Redesigning an antibody against ribonuclease P protein

The target is the ribonuclease P protein component from Eggerthellaceae: MRNTIKSSTEISSIFTHGKRYNTSGMTLIVLDAQHGPSGRVAFIAGKKNGNAVWRNAAKRRMRALCADFGGSISGLDIVFLAKRRILQLPYQKLQNEGMKIMRSLRKEEAQRNEQEA

The starting antibody Fv, with its heavy (H:) and light (L:) chains each numbered sequentially, is: VH: DVQLQESGPSLVKPSQTLSLTCSVTGDSISRESWSWIRKFPGNRLEYMGYVNAEGTTFYNPSLKSRISITRDTSKNQYYLDLNSVTTEDTATYYCANGELRYWGQGTLVTVSA VL: DIVLTQSPATLSVTPGNSVSLSCRASQSVNNFLHWYQQKSHESPRLLIKYASTRASGIPSRFRGRGRGTRFRLSINSVETEDFGMYFCQQSLNPPYTFGGGTKLEIK

Predicted complex (target, then binder):
């Protein structure tokens, strides 16, 4: 499995009910995994923020950041939503902000999994 | 851990507005969606509506003209207002998060003359 | 609105026996079907999310399955703490809806 969320219904559910974690260049929107126990991700750059060139570059930036963060988190569906300024900010700033959030999420999910044992 | 607690009057007269508060601890309400659900006598559950992280609301069409869900992020509280109540609105009212995983303890509201 | 029909309305069982509860949706809800337990004087407790995934802390004797319009909750070797009301709930389309419930009671 590529760990990618492809269902428009599942994406809509994340936007409706998911928990927001904001950074200067993107928002992470987090929901409990909707399809099996594996974690999945999606990368979204809205048309209102830029043209196709910008959207593809924004998604490529977020994929690189996600890889730096260690990929998906078991038990969670996470949408990476680009803000308009994502390509205007230093990569390291985005990396530092996102890593902080992802480490916190991994810690919380590890604690939940221990309680389920 | 996230905890929710309903508060408000236990008795409301017909035609008045039922107003309830949900106090949330353990996380900020600004980050996700928050719901109201009620349980009628006879064990029938009804989803009433939500307010999402952007402050956008959804209301059950059966309640559309009577219901308002609002929030105050500085107090970490969200609210239910139900206008023009009748005895048919007698129920136990629950607050819950948007995924309906965390629930308050519930508060019985009786609508009676 | 999507109607969820639960059957049976009441299910009597001797502890140690296994049971299966049914929930039927009036139209497909894919896997957006969740199960709750509610005991007297308590709030609903999430048991199963997305048709088949047990919530945190739920014993393995609880198992959910189904997709589309037909769903079941199984409880293997019912224990005395399992008696109470069971509700299914769909989250595909607002307004989200609940089933009418199944009362699990001691035989």
């Amino acid at each position: 499995m590529r760990n990618t969320i492809k269902s428009s219904t599942e994406i809509s559910s994340i936007f409706t009910h998911g928990k927001r974690y904001n950074t200067s260049g993107m928002t992470l929107i987090v929901l409990d995994a909707q399809h099996g126990p594996s974690g999945r991700v999606a990368f979204i750059a809205g048309k209102k923020n830029g043209n196709a060139v910008w959207r593809n570059a924004a998604k490529r930036r977020m994929r690189a950041l996600c890889a730096d963060f260690g990929g998906s988190i078991s038990g969670l569906d996470i949408v990476f939503l680009a803000k308009r300024r994502i390509l205007q900010l230093p990569y390291q700033k985005l990396q530092n902000e996102g890593m902080k959030i992802m480490r916190s999420l991994r810690k919380e999910e590890a604690q939940r999994n221990e309680q389920e044992a | 851990d996230v905890q929710l607690q309903e508060s408000g009057p236990s008795l409301v007269k017909p035609s008045q507005t039922l107003s309830l508060t949900c106090s949330v601890t353990g996380d900020s309400i600004s980050r996700e969606s928050w719901s109201w659900i009620r349980k009628f006598p006879g064990n029938r559950l009804e989803y009433m509506g939500y307010v999402n992280a952007e402050g956008t609301t959804f209301y059950n069409p059966s309640l559309k003209s009577r219901i308002s869900i609002t929030r105050d992020t500085s107090k970490n509280q969200y609210y239910l207002d139900l206008n023009s109540v009748t005895t048919e609105d007698t129920a136990t009212y629950y607050c819950a998060n948007g995924e309906l995983r965390y629930w308050g303890q519930g508060t019985l509201v009786t609508v009676s003359a | 609105d999507i109607v969820l029909t639960q059957s049976p309305a009441t299910l009597s069982v001797t502890p140690g026996n296994s049971v299966s509860l049914s929930c039927r949706a009036s139209q497909s809800v894919n896997n957006f079907l969740h199960w709750y337990q509610q005991k007297s004087h308590e709030s609903p407790r999430l048991l199963i999310k997305y048709a088949s995934t047990r919530a945190s802390g739920i014993p393995s004797r609880f198992r959910g399955r189904g997709r589309g319009t037909r769903f079941r909750l199984s409880i293997n070797s019912v224990e005395t703490e399992d008696f109470g009301m069971y509700f299914c709930q769909q989250s595909l389309n607002p307004p989200y809806t609940f089933g009418g419930g199944t009362k699990l009671e001691i035989k």

All structures and binding changes described here come from computation, not from experiment.

The first variant carries L:P94N, in CDR-L3, and predicted affinity rises. Neither proline nor asparagine makes a lasting contact with the target, so the contacts do not explain the gain. This variant becomes the incumbent, the best design so far and the base for further changes.

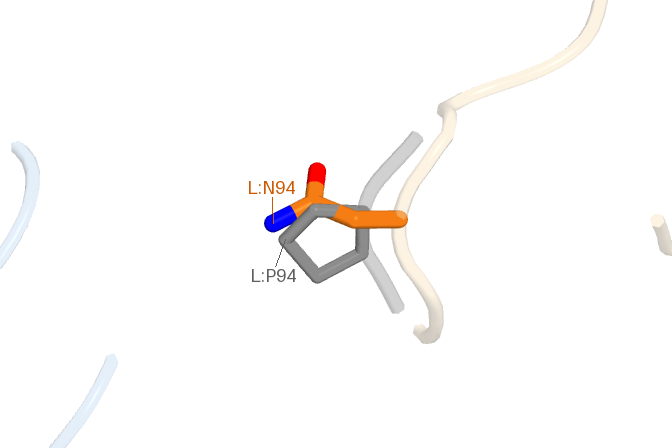
L:P94N, with no target residue near enough to draw; close-ups show old side chains in gray, new ones in orange and target residues in blue. Throughout, dashed lines are the polar contacts of just the one model drawn; the text follows the consensus of the predictions, so the two can differ.

Pairing H:E99A with L:F32G gives a poorer predicted binder. H:Glu99, in CDR-H3, rests against the target's Leu31 and Asp32 and hydrogen-bonds to the Asp32 backbone, despite their shared negative charge. Alanine only grazes His17 and Leu31, while glycine gives up the contact between L:Phe32 and the target's Thr9. Lost packing at either site could be responsible.

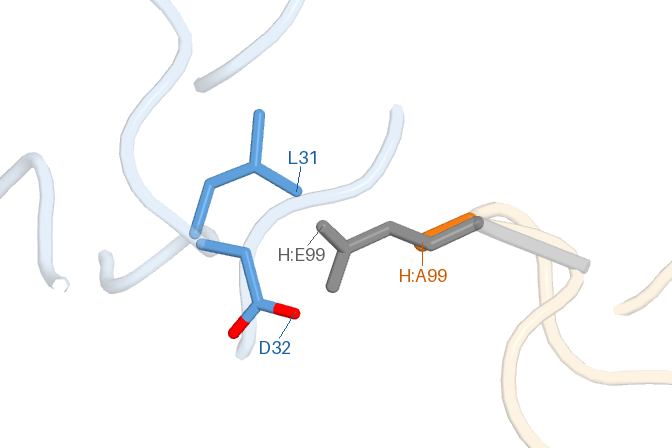
H:E99A beside target Leu31 and Asp32.

With H:D27P, H:R31D and L:S56L together, predicted affinity falls sharply. Proline forfeits the salt bridge from H:Asp27 to the target's Lys19. Aspartate at H:31 keeps the backbone hydrogen bond with Arg20 and removes a like charge near Lys19, but loses contact with Tyr21. In CDR-L2, leucine replaces serine's hydrogen bond to the Arg112 backbone with packing on Arg112 and Glu116. The blame cannot be divided among the three.

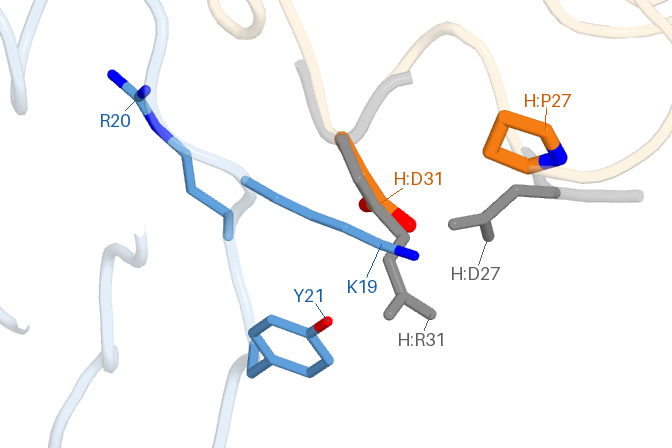
H:R31D and H:D27P near target Lys19, Arg20 and Tyr21.

The combination of H:R31Y and H:N52L underperforms badly in silico. In the incumbent, H:Arg31 lies against the target's Lys19 and Tyr21, and H:Asn52 just brushes Thr16. The variant has no reliable predicted pose, so its new contacts are unknown.

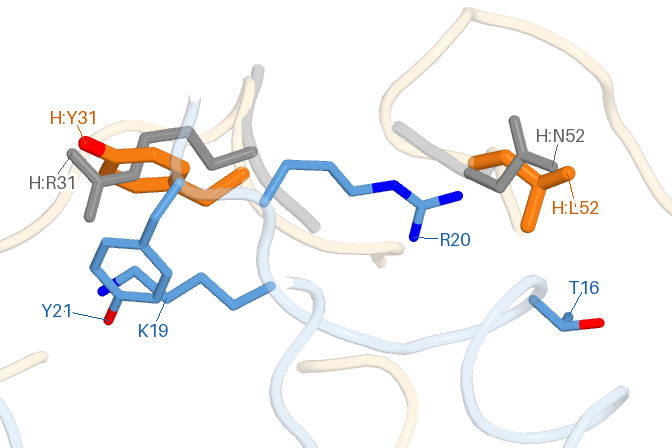
H:R31Y and H:N52L overlaid on the incumbent's pose, with target Thr16, Lys19, Arg20 and Tyr21.

Next come H:R31Q, H:E54D and L:Y96F, which land far behind in the prediction, again without a dependable pose. Two of these look conservative but alter polar contacts. Aspartate is shorter than H:Glu54, which forms a salt bridge with the target's Arg20, and phenylalanine lacks the hydroxyl with which L:Tyr96 hydrogen-bonds to His17. Either could matter.

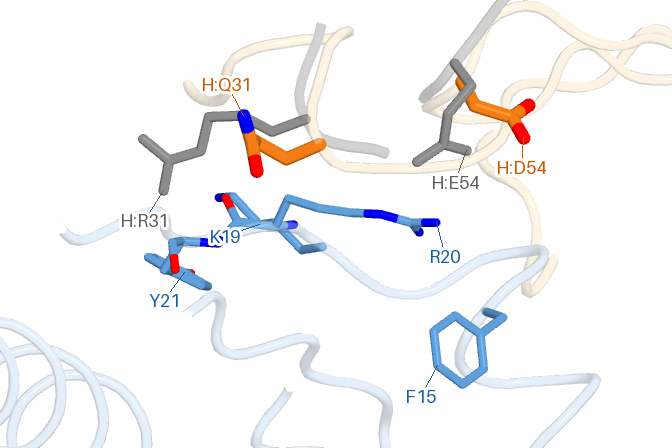
H:R31Q and H:E54D overlaid on the incumbent's pose, with target Phe15, Lys19, Arg20 and Tyr21.

A variant with H:D27K, H:G98Y and L:S56W is computed to be strongly unfavorable. Lysine turns the salt bridge with the target's Lys19 into a meeting of positive charges, and tryptophan trades the Arg112 hydrogen bond for packing on Asn113 and Glu116. Tyrosine reaches Ser13, His17 and Leu31, where glycine only skimmed His17. Meanwhile, H:Arg31 and H:Ala53 lose their contacts with Arg20, suggesting that the new contacts come at the price of a shifted fit.

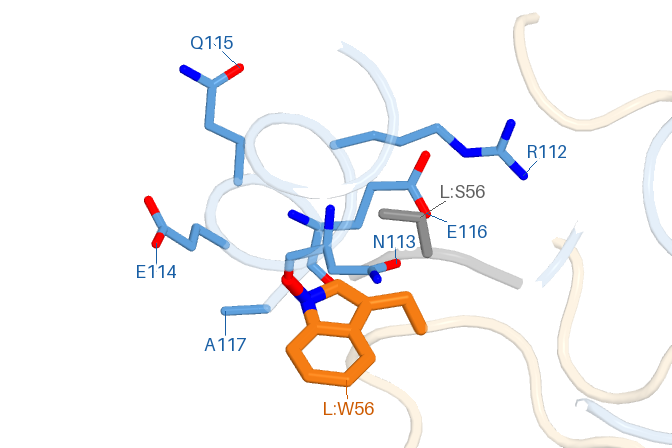
L:S56W beside the target stretch from Arg112 to Ala117.

H:R31Q alone leaves predicted affinity essentially unchanged. Glutamine removes the positive charge near the target's Lys19, keeps the backbone-to-backbone bond with Arg20 and adds a hydrogen bond to that backbone, but loses Tyr21. These effects may cancel. The earlier setback involving this change therefore probably owes more to H:E54D or L:Y96F.

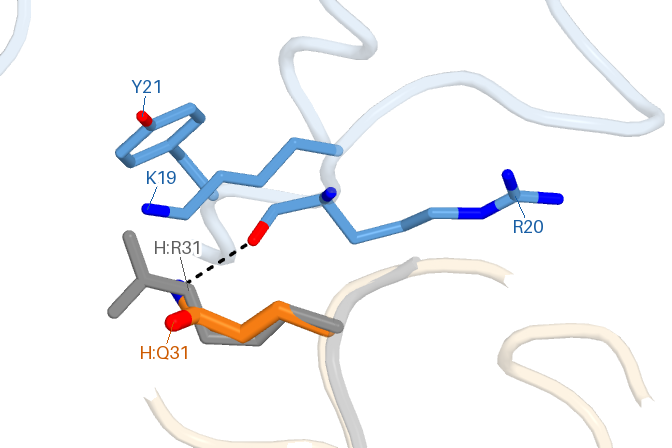
H:R31Q beside target Lys19, Arg20 and Tyr21.

The single change H:E54L, in CDR-H2, makes a much poorer predicted binder, with no trustworthy pose. Leucine cannot replace glutamate's salt bridge to the target's Arg20. With nothing else altered, this is good evidence that the modelled complex depends on that glutamate.

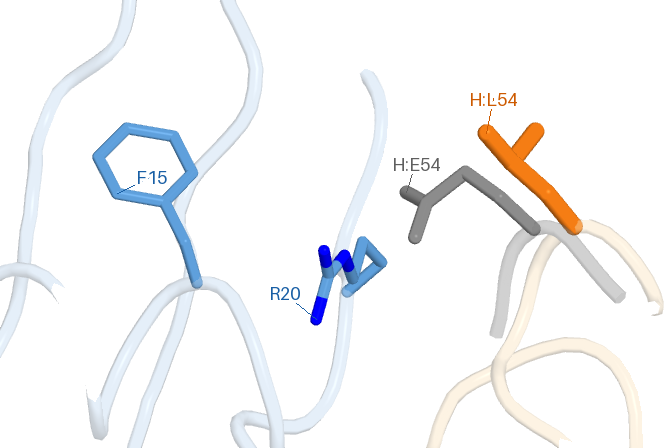
H:E54L overlaid on the incumbent's pose, with target Phe15 and Arg20.

When H:S33L accompanies L:S56W, predicted affinity falls steeply. H:Ser33 hydrogen-bonds to the target's His17, whereas leucine touches Thr16 instead, and H:Tyr50 loses its packing on both residues. Tryptophan lies on Arg112 and Gln115 without serine's hydrogen bond. Leucine may disrupt the fit around His17, though its effect is not isolated.

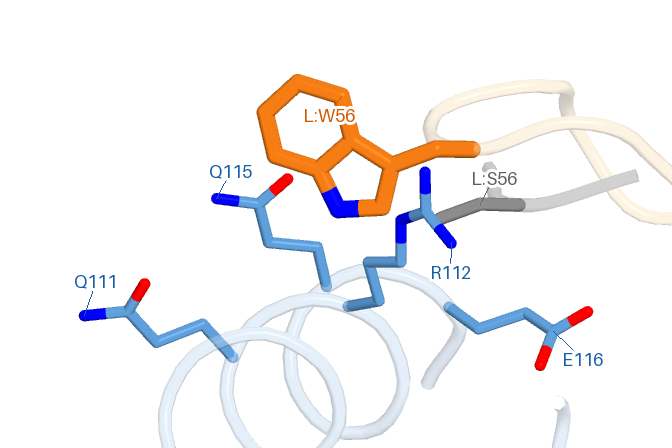
L:S56W among target Gln111, Arg112, Gln115 and Glu116.

The trio H:D27G, H:G98E and L:Y50P comes out far behind in the prediction. No convincing pose emerges. The changes remove the acid that pairs with the target's Lys19, add a charged side chain near His17, and take away the ring that covers Ala33 and Gln34, so there are several possible causes.

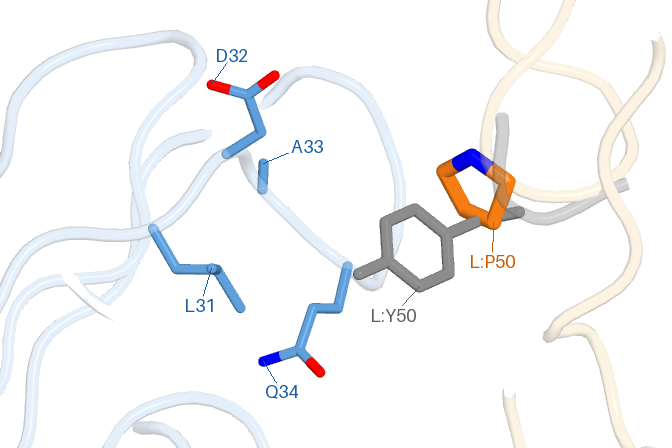
L:Y50P overlaid on the incumbent's pose, with target Leu31, Asp32, Ala33 and Gln34.

On its own, H:A53E is computed to be highly unfavorable and leaves the pose uncertain. H:Ala53 sits against the target's Arg20, so an acid might seem a natural partner. A likely explanation is that there is too little room, or that a second negative charge next to H:Glu54 disturbs the existing salt bridge.

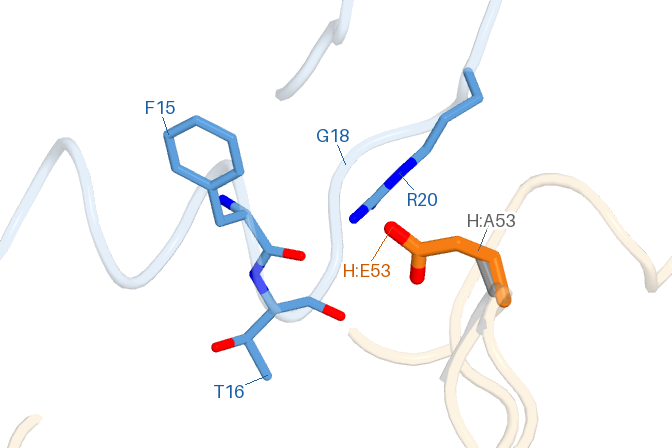
H:A53E overlaid on the incumbent's pose, with target Phe15, Thr16, Gly18 and Arg20.

Combining H:E32P, L:F32P and L:S56Q produces a near tie in the prediction. Proline at H:32 touches the target's Lys19 as glutamate did, while proline at L:32 loses Thr9. Glutamine hydrogen-bonds to Arg112 and Asn113 and packs against Arg112 and Glu116. Gains may offset losses, but neither H:Glu32 nor L:Phe32 appears indispensable. The incumbent stays.

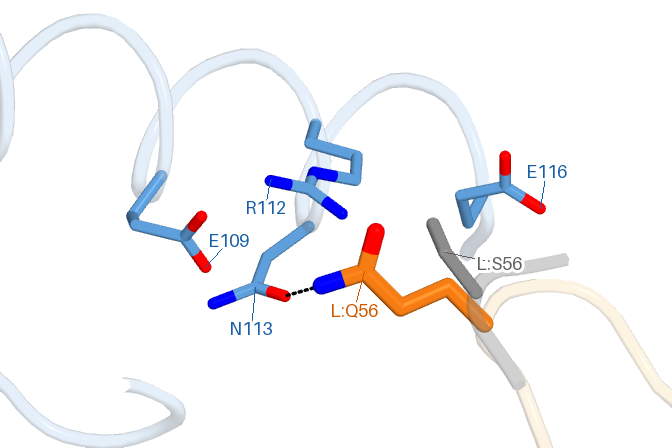
L:S56Q among target Glu109, Arg112, Asn113 and Glu116.

H:E54L with L:Y50W underperforms by a wide margin in silico, and no reliable pose is found. Removing the partner of the target's Arg20 was already very costly alone, so this says little about tryptophan replacing tyrosine over Ala33 and Gln34.

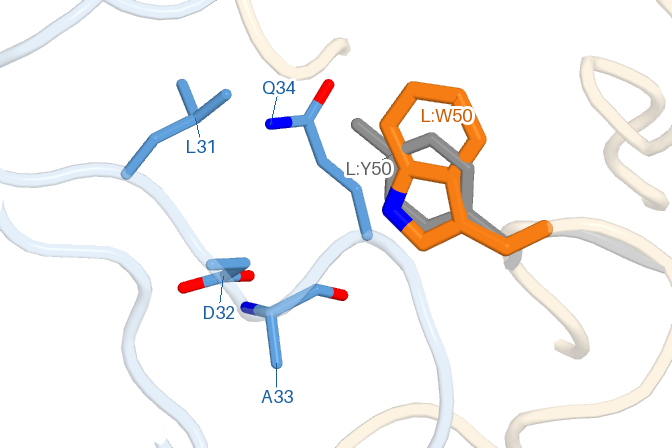
L:Y50W overlaid on the incumbent's pose, with target Leu31, Asp32, Ala33 and Gln34.

The pair H:E99L and L:N31H comes out ahead in the prediction. Leucine gives up glutamate's hydrogen bond but removes the negative charge beside the target's Asp32, and it packs against His17 and Leu31. Alanine also removed that charge yet scarcely reached those residues, which hints that hydrophobic bulk matters. In CDR-L1, histidine keeps asparagine's hydrogen bond to the Gln34 backbone and adds one to Glu10. H:Arg101 and L:Lys49 also no longer sit close to the like-charged Arg112. Either change may drive the gain, and both enter the new incumbent.

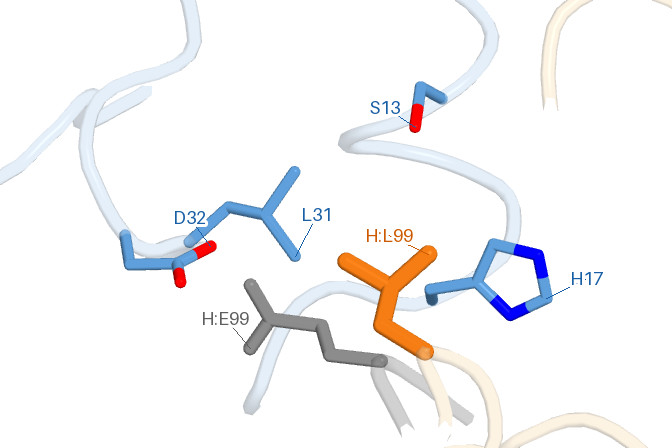
H:E99L among target Ser13, His17, Leu31 and Asp32.

Adding H:R31Q, H:E32R and L:N30K yields a better predicted binder. Glutamine again hydrogen-bonds to the target's Arg20 backbone, although that change was neutral in the earlier design. Arginine at H:32 packs on Lys19 as glutamate did, now with a like charge, and lysine at L:30 makes a glancing contact with Thr9 where asparagine had none. These contacts do not clearly account for the improvement. All three changes are carried forward in the incumbent.

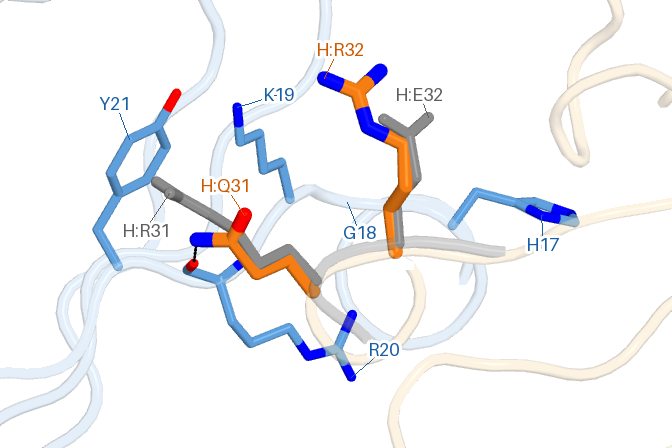
H:R31Q and H:E32R beside the target stretch from His17 to Tyr21.

With H:R32F and L:S56N, predicted affinity falls a long way. Phenylalanine still packs on the target's Lys19 and removes the like charge, while asparagine touches Arg112 but loses serine's hydrogen bond to its backbone. The lost bond or a poorly fitting ring may contribute, though the contacts hardly explain so large a drop.

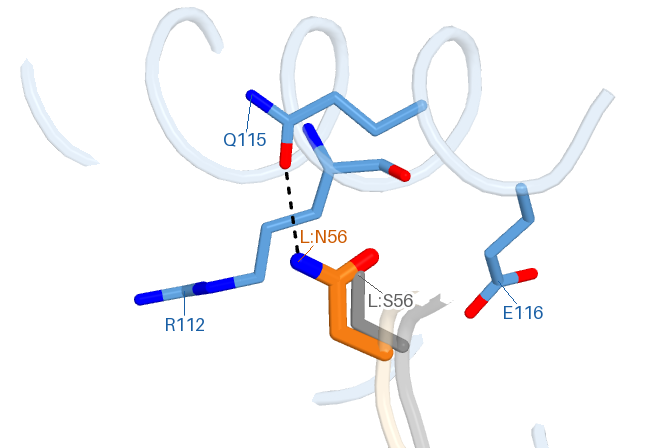
L:S56N near target Arg112, Gln115 and Glu116.

H:D27S by itself makes no appreciable difference to predicted affinity, and the incumbent is retained. Serine only brushes the target's Lys19, so the salt bridge there seems dispensable in this design. The earlier variants altering H:Asp27 may have suffered from their other changes, or from the particular replacement.

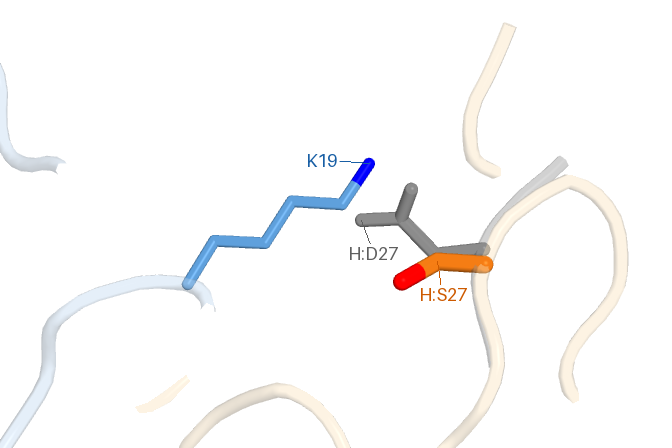
H:D27S beside target Lys19.

The variant bearing H:G98R and L:S56Q is a far poorer predicted binder and has no dependable pose. Glutamine at L:56, facing the target's Arg112, appeared earlier in a neutral variant, which casts suspicion on the arginine. H:Gly98 lies close to His17, and tyrosine, glutamate and arginine there all accompany large losses, although none is tested alone.

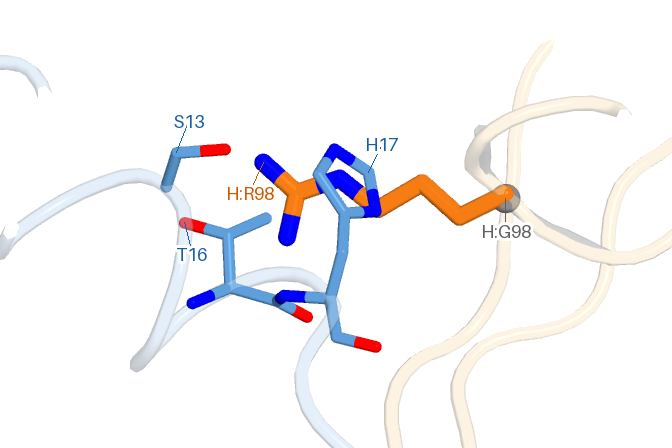
H:G98R overlaid on the incumbent's pose, with target Ser13, Thr16 and His17.

The best design overall carries H:R31Q, H:E32R, H:E99L, L:N30K, L:N31H and L:P94N. It far outperforms the start in silico, and its interface is confidently predicted.

Its sequence is: VH: DVQLQESGPSLVKPSQTLSLTCSVTGDSISQRSWSWIRKFPGNRLEYMGYVNAEGTTFYNPSLKSRISITRDTSKNQYYLDLNSVTTEDTATYYCANGLLRYWGQGTLVTVSA VL: DIVLTQSPATLSVTPGNSVSLSCRASQSVKHFLHWYQQKSHESPRLLIKYASTRASGIPSRFRGRGRGTRFRLSINSVETEDFGMYFCQQSLNNPYTFGGGTKLEIK

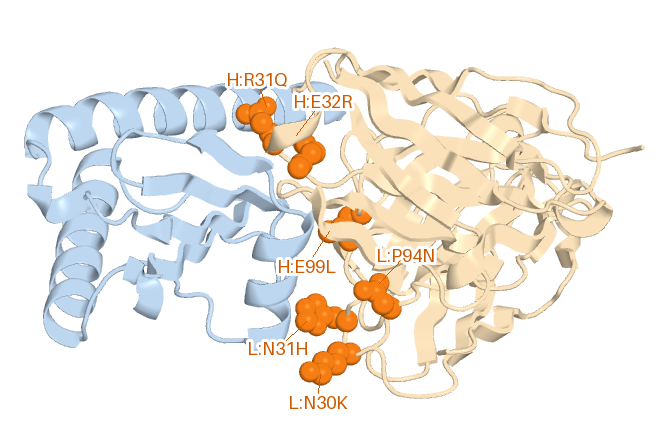
The final complex, with the target in pale blue, the binder in pale orange and the side chains that differ from the start as orange spheres.

The predictions favor, most clearly, a binder that holds the target's Arg20 with glutamate at H:54, a small alanine at H:53 and backbone hydrogen bonding from H:31, where arginine and glutamine both serve. Around His17, the best design keeps hydrogen bonds from H:Ser33 and L:Tyr96, packing from H:Tyr50, and glycine at H:98. It places hydrophobic leucine at H:99 against His17 and Leu31, and meets Asp32 with the positive H:Arg101 and L:Lys49.

On the light chain, the favored arrangement has histidine at L:31 linking the target's Glu10 and Gln34, tyrosine at L:50 over Ala33 and Gln34, and a residue at L:56 that hydrogen-bonds to Arg112. Asparagine at L:94 helps for reasons the contacts do not reveal, and charge pairing with Lys19 appears optional. The predictions argue against losing the acid at H:54 or adding one at H:53 and, less firmly because those changes came in combinations, against bulky side chains at H:33, H:98 and L:56.